# Side-chain changes in a minibinder against a winged helix-turn-helix regulator

The target is a winged helix-turn-helix transcriptional regulator from the Terrabacteria group.

Target sequence: MNMKLQNNDEIRVQIFKALADETRLEIIRMLKHVDKEISCGEVGENINISKSTASYHFKILREAGLISTRKEAQTKYVQLRLDTFETYLSHFLDSL

Starting binder sequence: DEEEEDRPVISRLLLILRTFLDLLEQSDSPPFREAISELRRILEAIKKMRSRREVRRFLRSFFRRERAENGGSNAAIIIDILYAFLISFLDEQ

Co-folded model of the target and the binder:
Amino acid sequence: MNMKLQNNDEIRVQIFKALADETRLEIIRMLKHVDKEISCGEVGENINISKSTASYHFKILREAGLISTRKEAQTKYVQLRLDTFETYLSHFLDSL
Amino acid sequence: DEEEEDRPVISRLLLILRTFLDLLEQSDSPPFREAISELRRILEAIKKMRSRREVRRFLRSFFRRERAENGGSNAAIIIDILYAFLISFLDEQ
């Protein structure tokens, strides 16, 4: 009868799609180890990618609900959305 | 009874797994080849199971072995993500 994904299942698929990329996995691991807000420029420097490439990946991660961004003056800051990980990826961050 | 109640849950889990497999196969990325192989094995094993308890026990045992034998590769990270999703799904039910 129910041959289609349910809404929460579709959210899981979107999160998985966002995480199935080597660069985005590096971003998540770094954000977990820093354990605080850091600038988007600092993330790009640490994983050695261009600013435009970093922006592309941040958009995908943000749209999947995995990170949040905050602008302060001329600087954009990024951090993990821990609520998303607690809901859909329970205990995953502890393994990083 | 419990098996009858678990049938829809297991069917949804299989659909999620097939969807993850399709996504990894579309990426055609060499680092994910091992994850694709592991995901296929998980899918085929769960098809033969009838209860959530049986599925949870299998997943726990399977991923404990994978973690003990893996390094910090990207394939290992994807496998950890799969485990986290599957356990989170079962806990929600």
């Amino acid at each position: 009868m129910n041959m289609k994904l349910q809404n929460n299942d579709e959210i899981r698929v979107q999160i998985f799609k966002a995480l199935a990329d080597e660069t985005r996995l590096e971003i998540i691991r770094m954000l977990k180890h820093v354990d605080k807000e850091i600038s988007c420029g600092e993330v790009g420097e640490n994983i050695n990618i261009s600013k435009s490439t970093a922006s592309y990946h941040f958009k995908i991660l943000r749209e999947a609900g995995l990170i949040s961004t905050r602008k302060e003056a001329q600087t954009k800051y990024v951090q993990l959305r821990l609520d998303t990980f607690e809901t859909y990826l329970s205990h995953f961050l502890d393994s990083l | 009874d419990e098996e009858e109640e678990d049938r829809p849950v297991i069917s949804r889990l299989l659909l999620i797994l097939r969807t993850f497999l399709d996504l990894l196969e579309q990426s055609d990325s060499p680092p994910f080849r091992e994850a694709i192989s592991e995901l296929r094995r998980i899918l085929e094993a769960i098809k033969k199971m009838r209860s959530r308890r049986e599925v949870r026990r299998f997943l726990r045992s399977f991923f404990r072995r994978e973690r003990a034998e893996n390094g910090g590769s990207n394939a290992a990270i994807i496998i950890d993500i799969l485990y986290a999703f599957l356990i989170s799904f079962l806990d929600e039910q």

All structures are computed, and every binding outcome is inferred from them rather than measured.

## Step 1: L24M and L82F

Together, L24M and L82F are predicted to impair binding, so the starting design remains the incumbent. Both binder leucines lie against target Phe16, as do their replacements, while binder Leu15 loses target Lys4. Larger side chains may fit less well around the Phe16 ring, though the contacts offer little explanation.

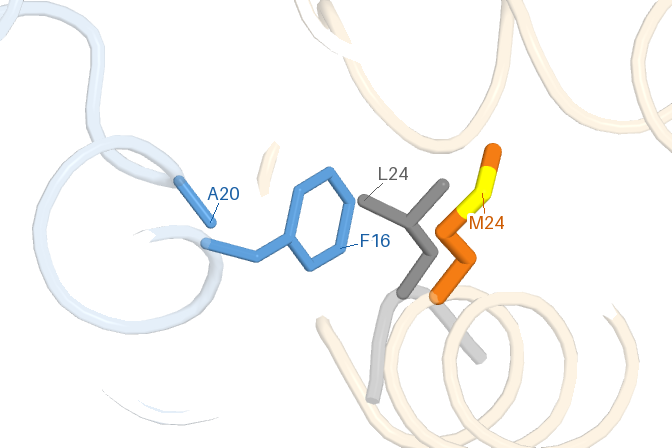
L24M near target Phe16 and Ala20, with the old side chain in gray, the new one in orange and target residues in blue. Dashes in these pictures mark polar contacts in a single prediction; the text goes by what most predictions agree on, which may be fewer bonds.

## Step 2: F20K and I78Y

F20K with I78Y is predicted to be very harmful and is discarded. In the incumbent, binder Phe20 covers target Arg12, Val13 and Phe16, and binder Ile78 meets target Phe16 and Leu25. The variant cannot be placed reliably on the target. Burying a charge on this largely nonpolar surface, or crowding it with tyrosine, could be responsible.

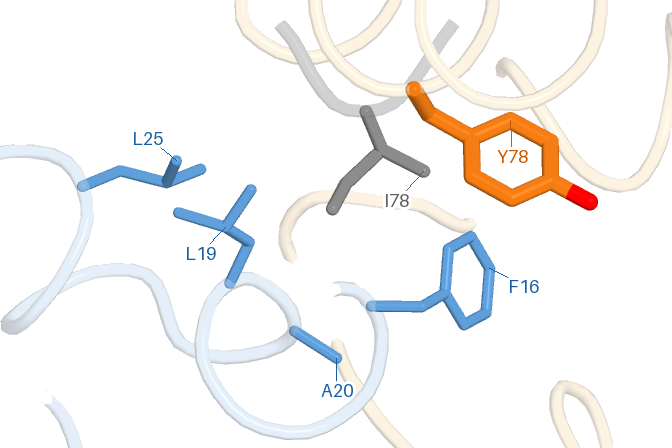
I78Y with target Phe16, Leu19, Ala20 and Leu25.

## Step 3: N74L

N74L is predicted to impair binding, and the incumbent stands. Binder Asn74 only grazes target Glu22 and Leu25, whereas leucine settles against both. Farther along the binder's fourth helix, however, Leu82 loses target Phe16 and Phe89 loses target Arg12. The local gain may come at the expense of how the whole helix sits.

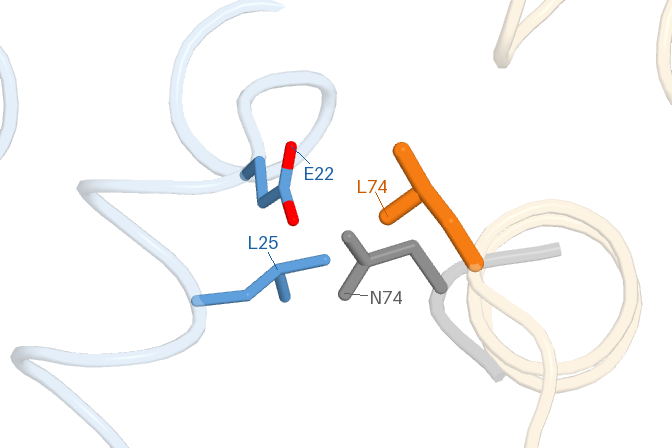
N74L beside target Glu22 and Leu25.

## Step 4: R12Y and I77K

The pair R12Y and I77K is predicted to impair binding severely and is dropped. At binder position 12, tyrosine contacts target Met3, Leu5, Gln6 and Asp9, but replaces arginine's salt bridge to Asp9 with a hydrogen bond. Binder Lys77 gives up isoleucine's packing against target Leu25 and Phe92 and brings a positive charge near target Arg29. Either change could be costly.

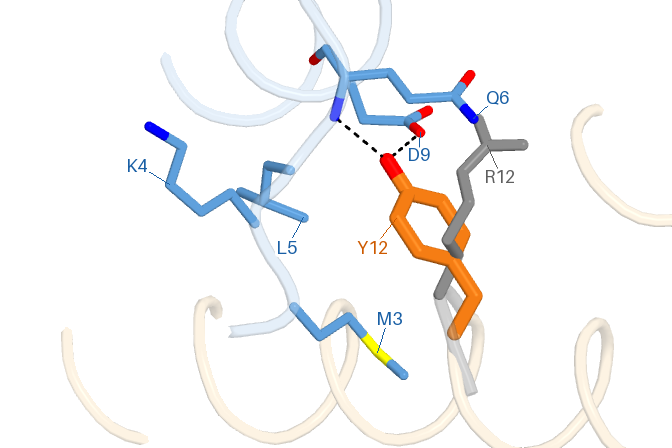
R12Y among target Met3, Lys4, Leu5, Gln6 and Asp9.

## Step 5: A84H and F89V

Combining A84H and F89V is predicted to improve binding, and this variant becomes the incumbent. On the binder's fourth helix, His84 keeps alanine's contact with target Leu89 and adds a hydrogen bond to the backbone of target Ser90. Binder Val89 only brushes target Arg12, where phenylalanine had packed, and that arginine now hydrogen-bonds to binder Ser88. These polar contacts may outweigh some lost packing against target Phe16 and Leu25, but neither change can be credited alone.

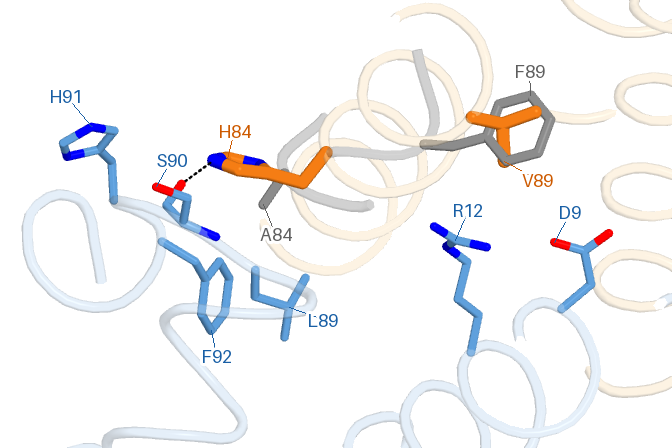
A84H and F89V with target Arg12, Leu89, Ser90 and nearby residues.

## Step 6: T19V

T19V is predicted to be harmless but no improvement, so it is not kept. Valine preserves binder Thr19's contact with target Val13 and also reaches target Leu5. The two side chains have similar shapes, and the hydroxyl appears to matter little.

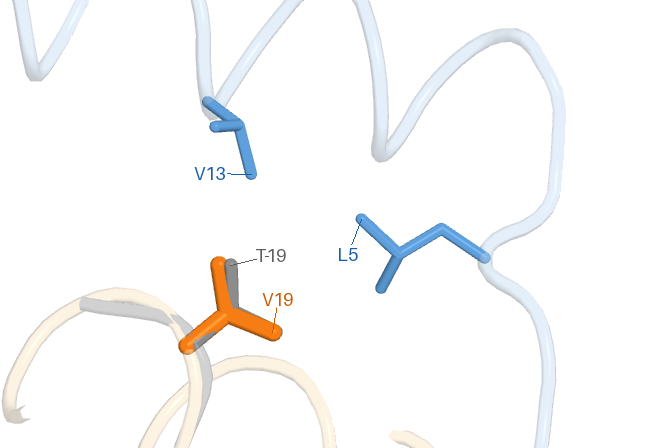
T19V next to target Leu5 and Val13.

## Step 7: L15F and L24I

Made together, L15F and L24I are predicted to be harmful, leaving the incumbent in place. Binder Leu15 rests against target Met3, Lys4 and Leu5, of which phenylalanine retains only Leu5. Binder Ile24 still meets target Phe16. The ring may suit the target's N-terminal loop poorly, although a β-branched isoleucine in the binder's first helix could also contribute.

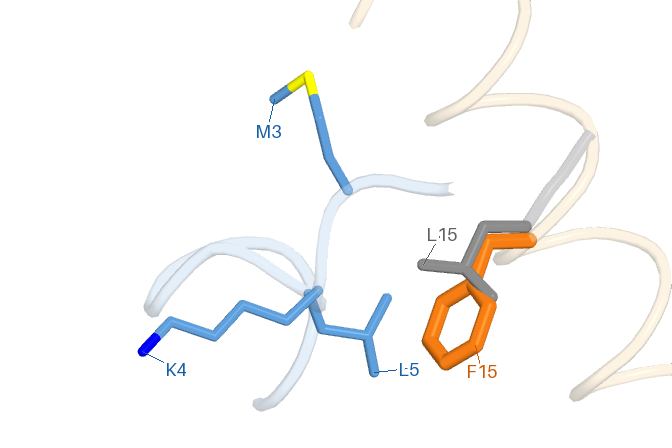
L15F alongside target Met3, Lys4 and Leu5.

## Step 8: F20M

The single change F20M is predicted to be helpful and is carried forward. Binder Met20 touches the same target residues as phenylalanine did, Arg12, Val13 and Phe16, while binder Ser88 loses its hydrogen bond to target Arg12. These contacts do not explain the gain. A flexible nonpolar chain may simply conform to the target helix better than a rigid ring.

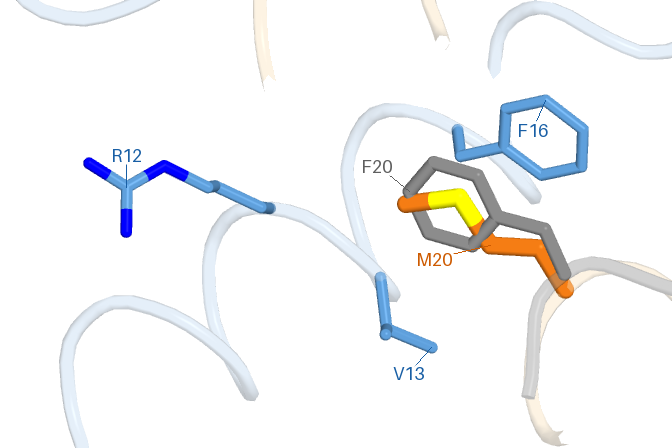
F20M with target Arg12, Val13 and Phe16.

## Step 9: S11M and I81Y

S11M plus I81Y is predicted to impair binding, and neither is retained. Binder Met11 loses serine's contact with target Met3. Binder Ile81 nestles among target Leu19, Leu89 and Phe92; tyrosine keeps Leu89 but otherwise shifts to target Ile15 and Phe16, hydrogen-bonding to the backbone of target Arg12. It may be too long for the site that isoleucine fills.

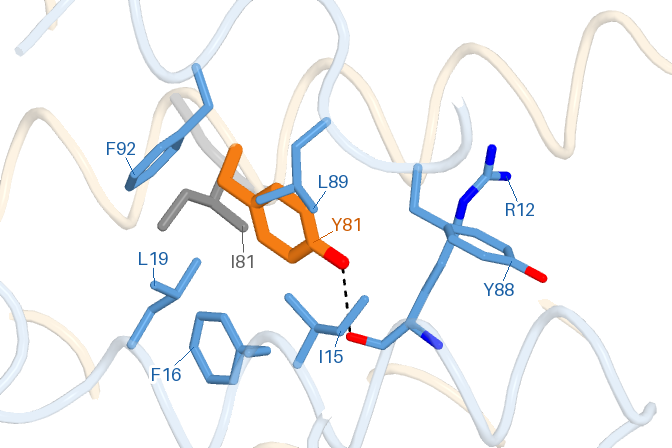
I81Y amid target Arg12, Ile15, Phe16, Leu19, Tyr88, Leu89 and Phe92.

## Step 10: R12D and I81V

R12D and I81V are jointly predicted to be harmful and are set aside. Binder Arg12 contacts target Gln6 and forms a salt bridge with target Asp9, whereas the short, negative aspartate makes no lasting contact. Binder Val81 keeps all of isoleucine's partners. The lost salt bridge is therefore the likelier cause, though valine may also pack more loosely.

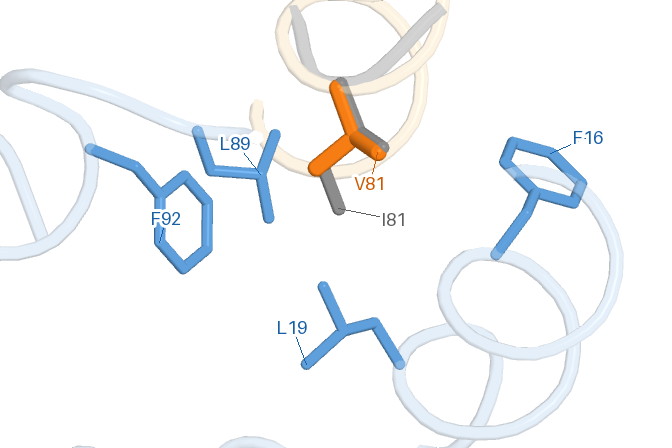
I81V with target Phe16, Leu19, Leu89 and Phe92.

## Step 11: P31K and F85Y

Introducing P31K and F85Y is predicted to impair binding greatly, so the incumbent stays. Binder Pro31 lies against target Glu22, and binder Phe85 sits among target Arg12, Ile15, Phe16, Tyr88 and Leu89. No dependable bound arrangement emerges for the variant. A hydroxyl may be unwelcome in that mostly nonpolar pocket, or replacing proline may disturb the binder's second helix.

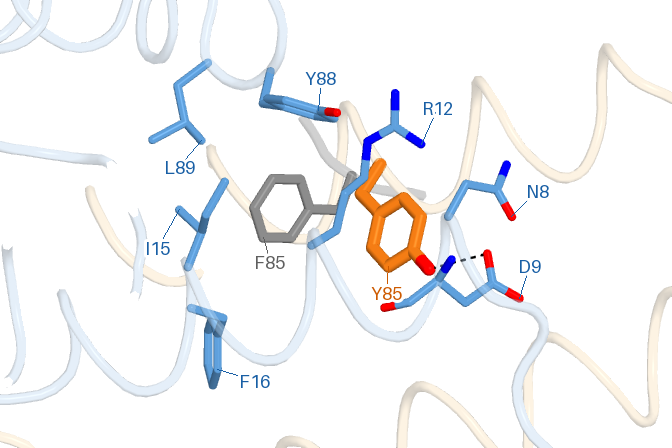
F85Y with target Arg12, Ile15, Phe16, Tyr88, Leu89 and their neighbors.

## Step 12: Q26K

Q26K is predicted to be neutral and is not adopted. Neither glutamine nor lysine at this position in the binder's first helix engages the target consistently, which probably explains why the added charge is tolerated.

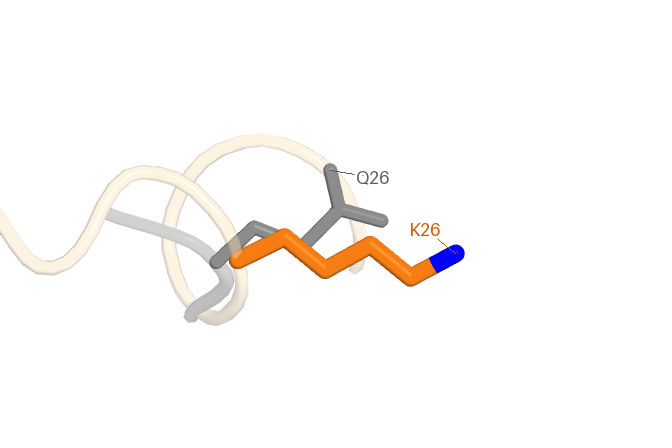
Q26K, with no target residue near enough to be drawn.

## Step 13: L39I and I78E

The combination of L39I and I78E is predicted to be highly harmful and is rejected. Binder position 39 only skims target Phe16 with either side chain. Binder Ile78 packs against target Phe16 and Ala20, but glutamate keeps just a glancing contact with Phe16. A carboxylate facing this nonpolar patch is the more plausible source of the loss.

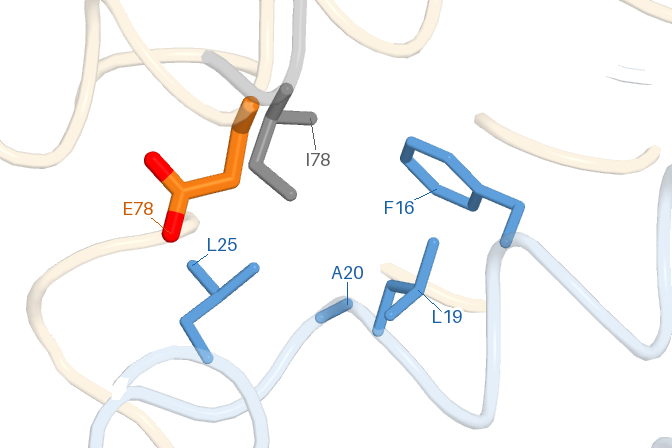
I78E near target Phe16, Leu19, Ala20 and Leu25.

## Step 14: L23Q

With L23Q, binding is predicted to be essentially unchanged, and the incumbent keeps its leucine. Both side chains lie against target Lys17. Glutamine's methylene groups may serve about as well as leucine beside the lysine's aliphatic stem.

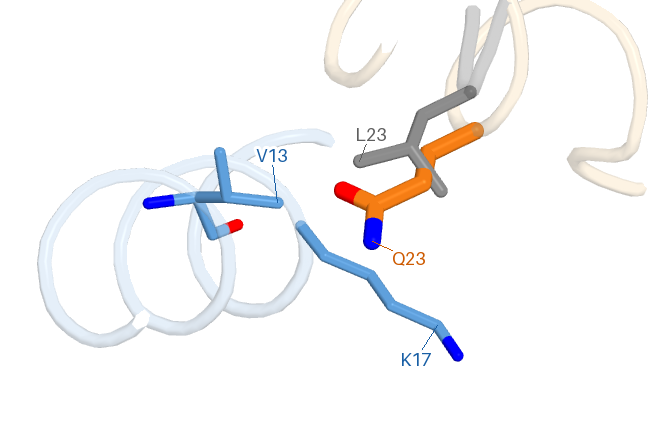
L23Q beside target Val13 and Lys17.

## Step 15: L15F and M20R

Pairing L15F with M20R is predicted to impair binding sharply, and both are discarded. Binder Leu15 holds target Met3, Lys4 and Leu5, and binder Met20 covers target Arg12, Val13 and Phe16; the variant's position on the target is too uncertain to describe. As with lysine in step 2, arginine would put a positive charge against nonpolar residues and close to target Arg12. L15F may add to the penalty.

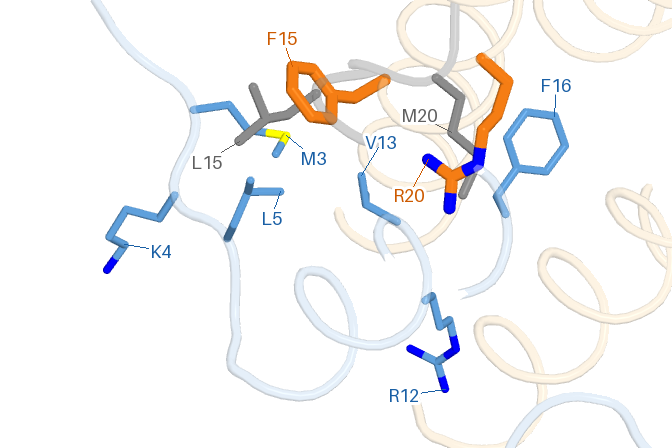
M20R and L15F with target Met3, Lys4, Leu5, Arg12, Val13 and Phe16.

## Step 16: S29T and F85L

S29T together with F85L is predicted to improve binding, giving a new incumbent. Binder position 29, in a loop, makes no persistent target contact before or after. Binder Leu85 retains phenylalanine's partners, target Arg12, Ile15, Phe16, Tyr88 and Leu89, and its backbone gains a hydrogen bond to that arginine. The smaller side chain may let the fourth helix seat more comfortably, but its effect is not separated from that of S29T.

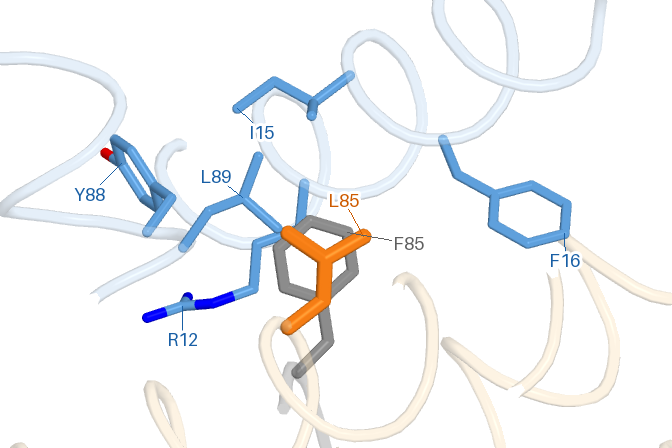
F85L among target Arg12, Ile15, Phe16, Tyr88 and Leu89.

## The resulting design: F20M, S29T, A84H, F85L and F89V

The best design combines the changes from steps 5, 8 and 16. It is predicted to bind far better than the starting design, with a confidently modelled interface.

Final binder sequence: DEEEEDRPVISRLLLILRTMLDLLEQSDTPPFREAISELRRILEAIKKMRSRREVRRFLRSFFRRERAENGGSNAAIIIDILYHLLISVLDEQ

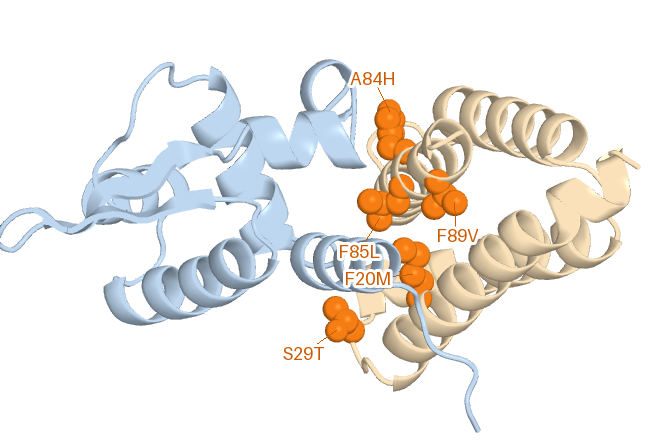
The final complex, with the target in pale blue, the binder in pale orange and side chains that differ from the start as orange spheres.

## What this target wants from a binder

The predictions favor medium-sized nonpolar side chains on the binder's first and fourth helices. Binder Met20, Leu24, Ile78, Ile81 and Leu85 surround target Phe16, while binder Leu15 holds the target's N-terminal loop and binder Ile77 covers target Leu25. Around this core, the favored design has salt bridges from binder Arg12 to target Asp9 and from binder Glu92 to target Arg12. Binder Asn74 and Ser88 supply hydrogen bonds, and binder His84 lies against target Leu89 and Phe92. Binder positions 19, 23 and 26 tolerate the substitutions tried.

The predictions disfavor charges at binder positions 20, 77 and 78, loss of arginine at 12, leucine at 74, and new or enlarged aromatics at 15, 78, 81, 82 and 85. Apart from leucine at 74, these cautions rest on paired changes, so the blame attached to any one position remains an inference.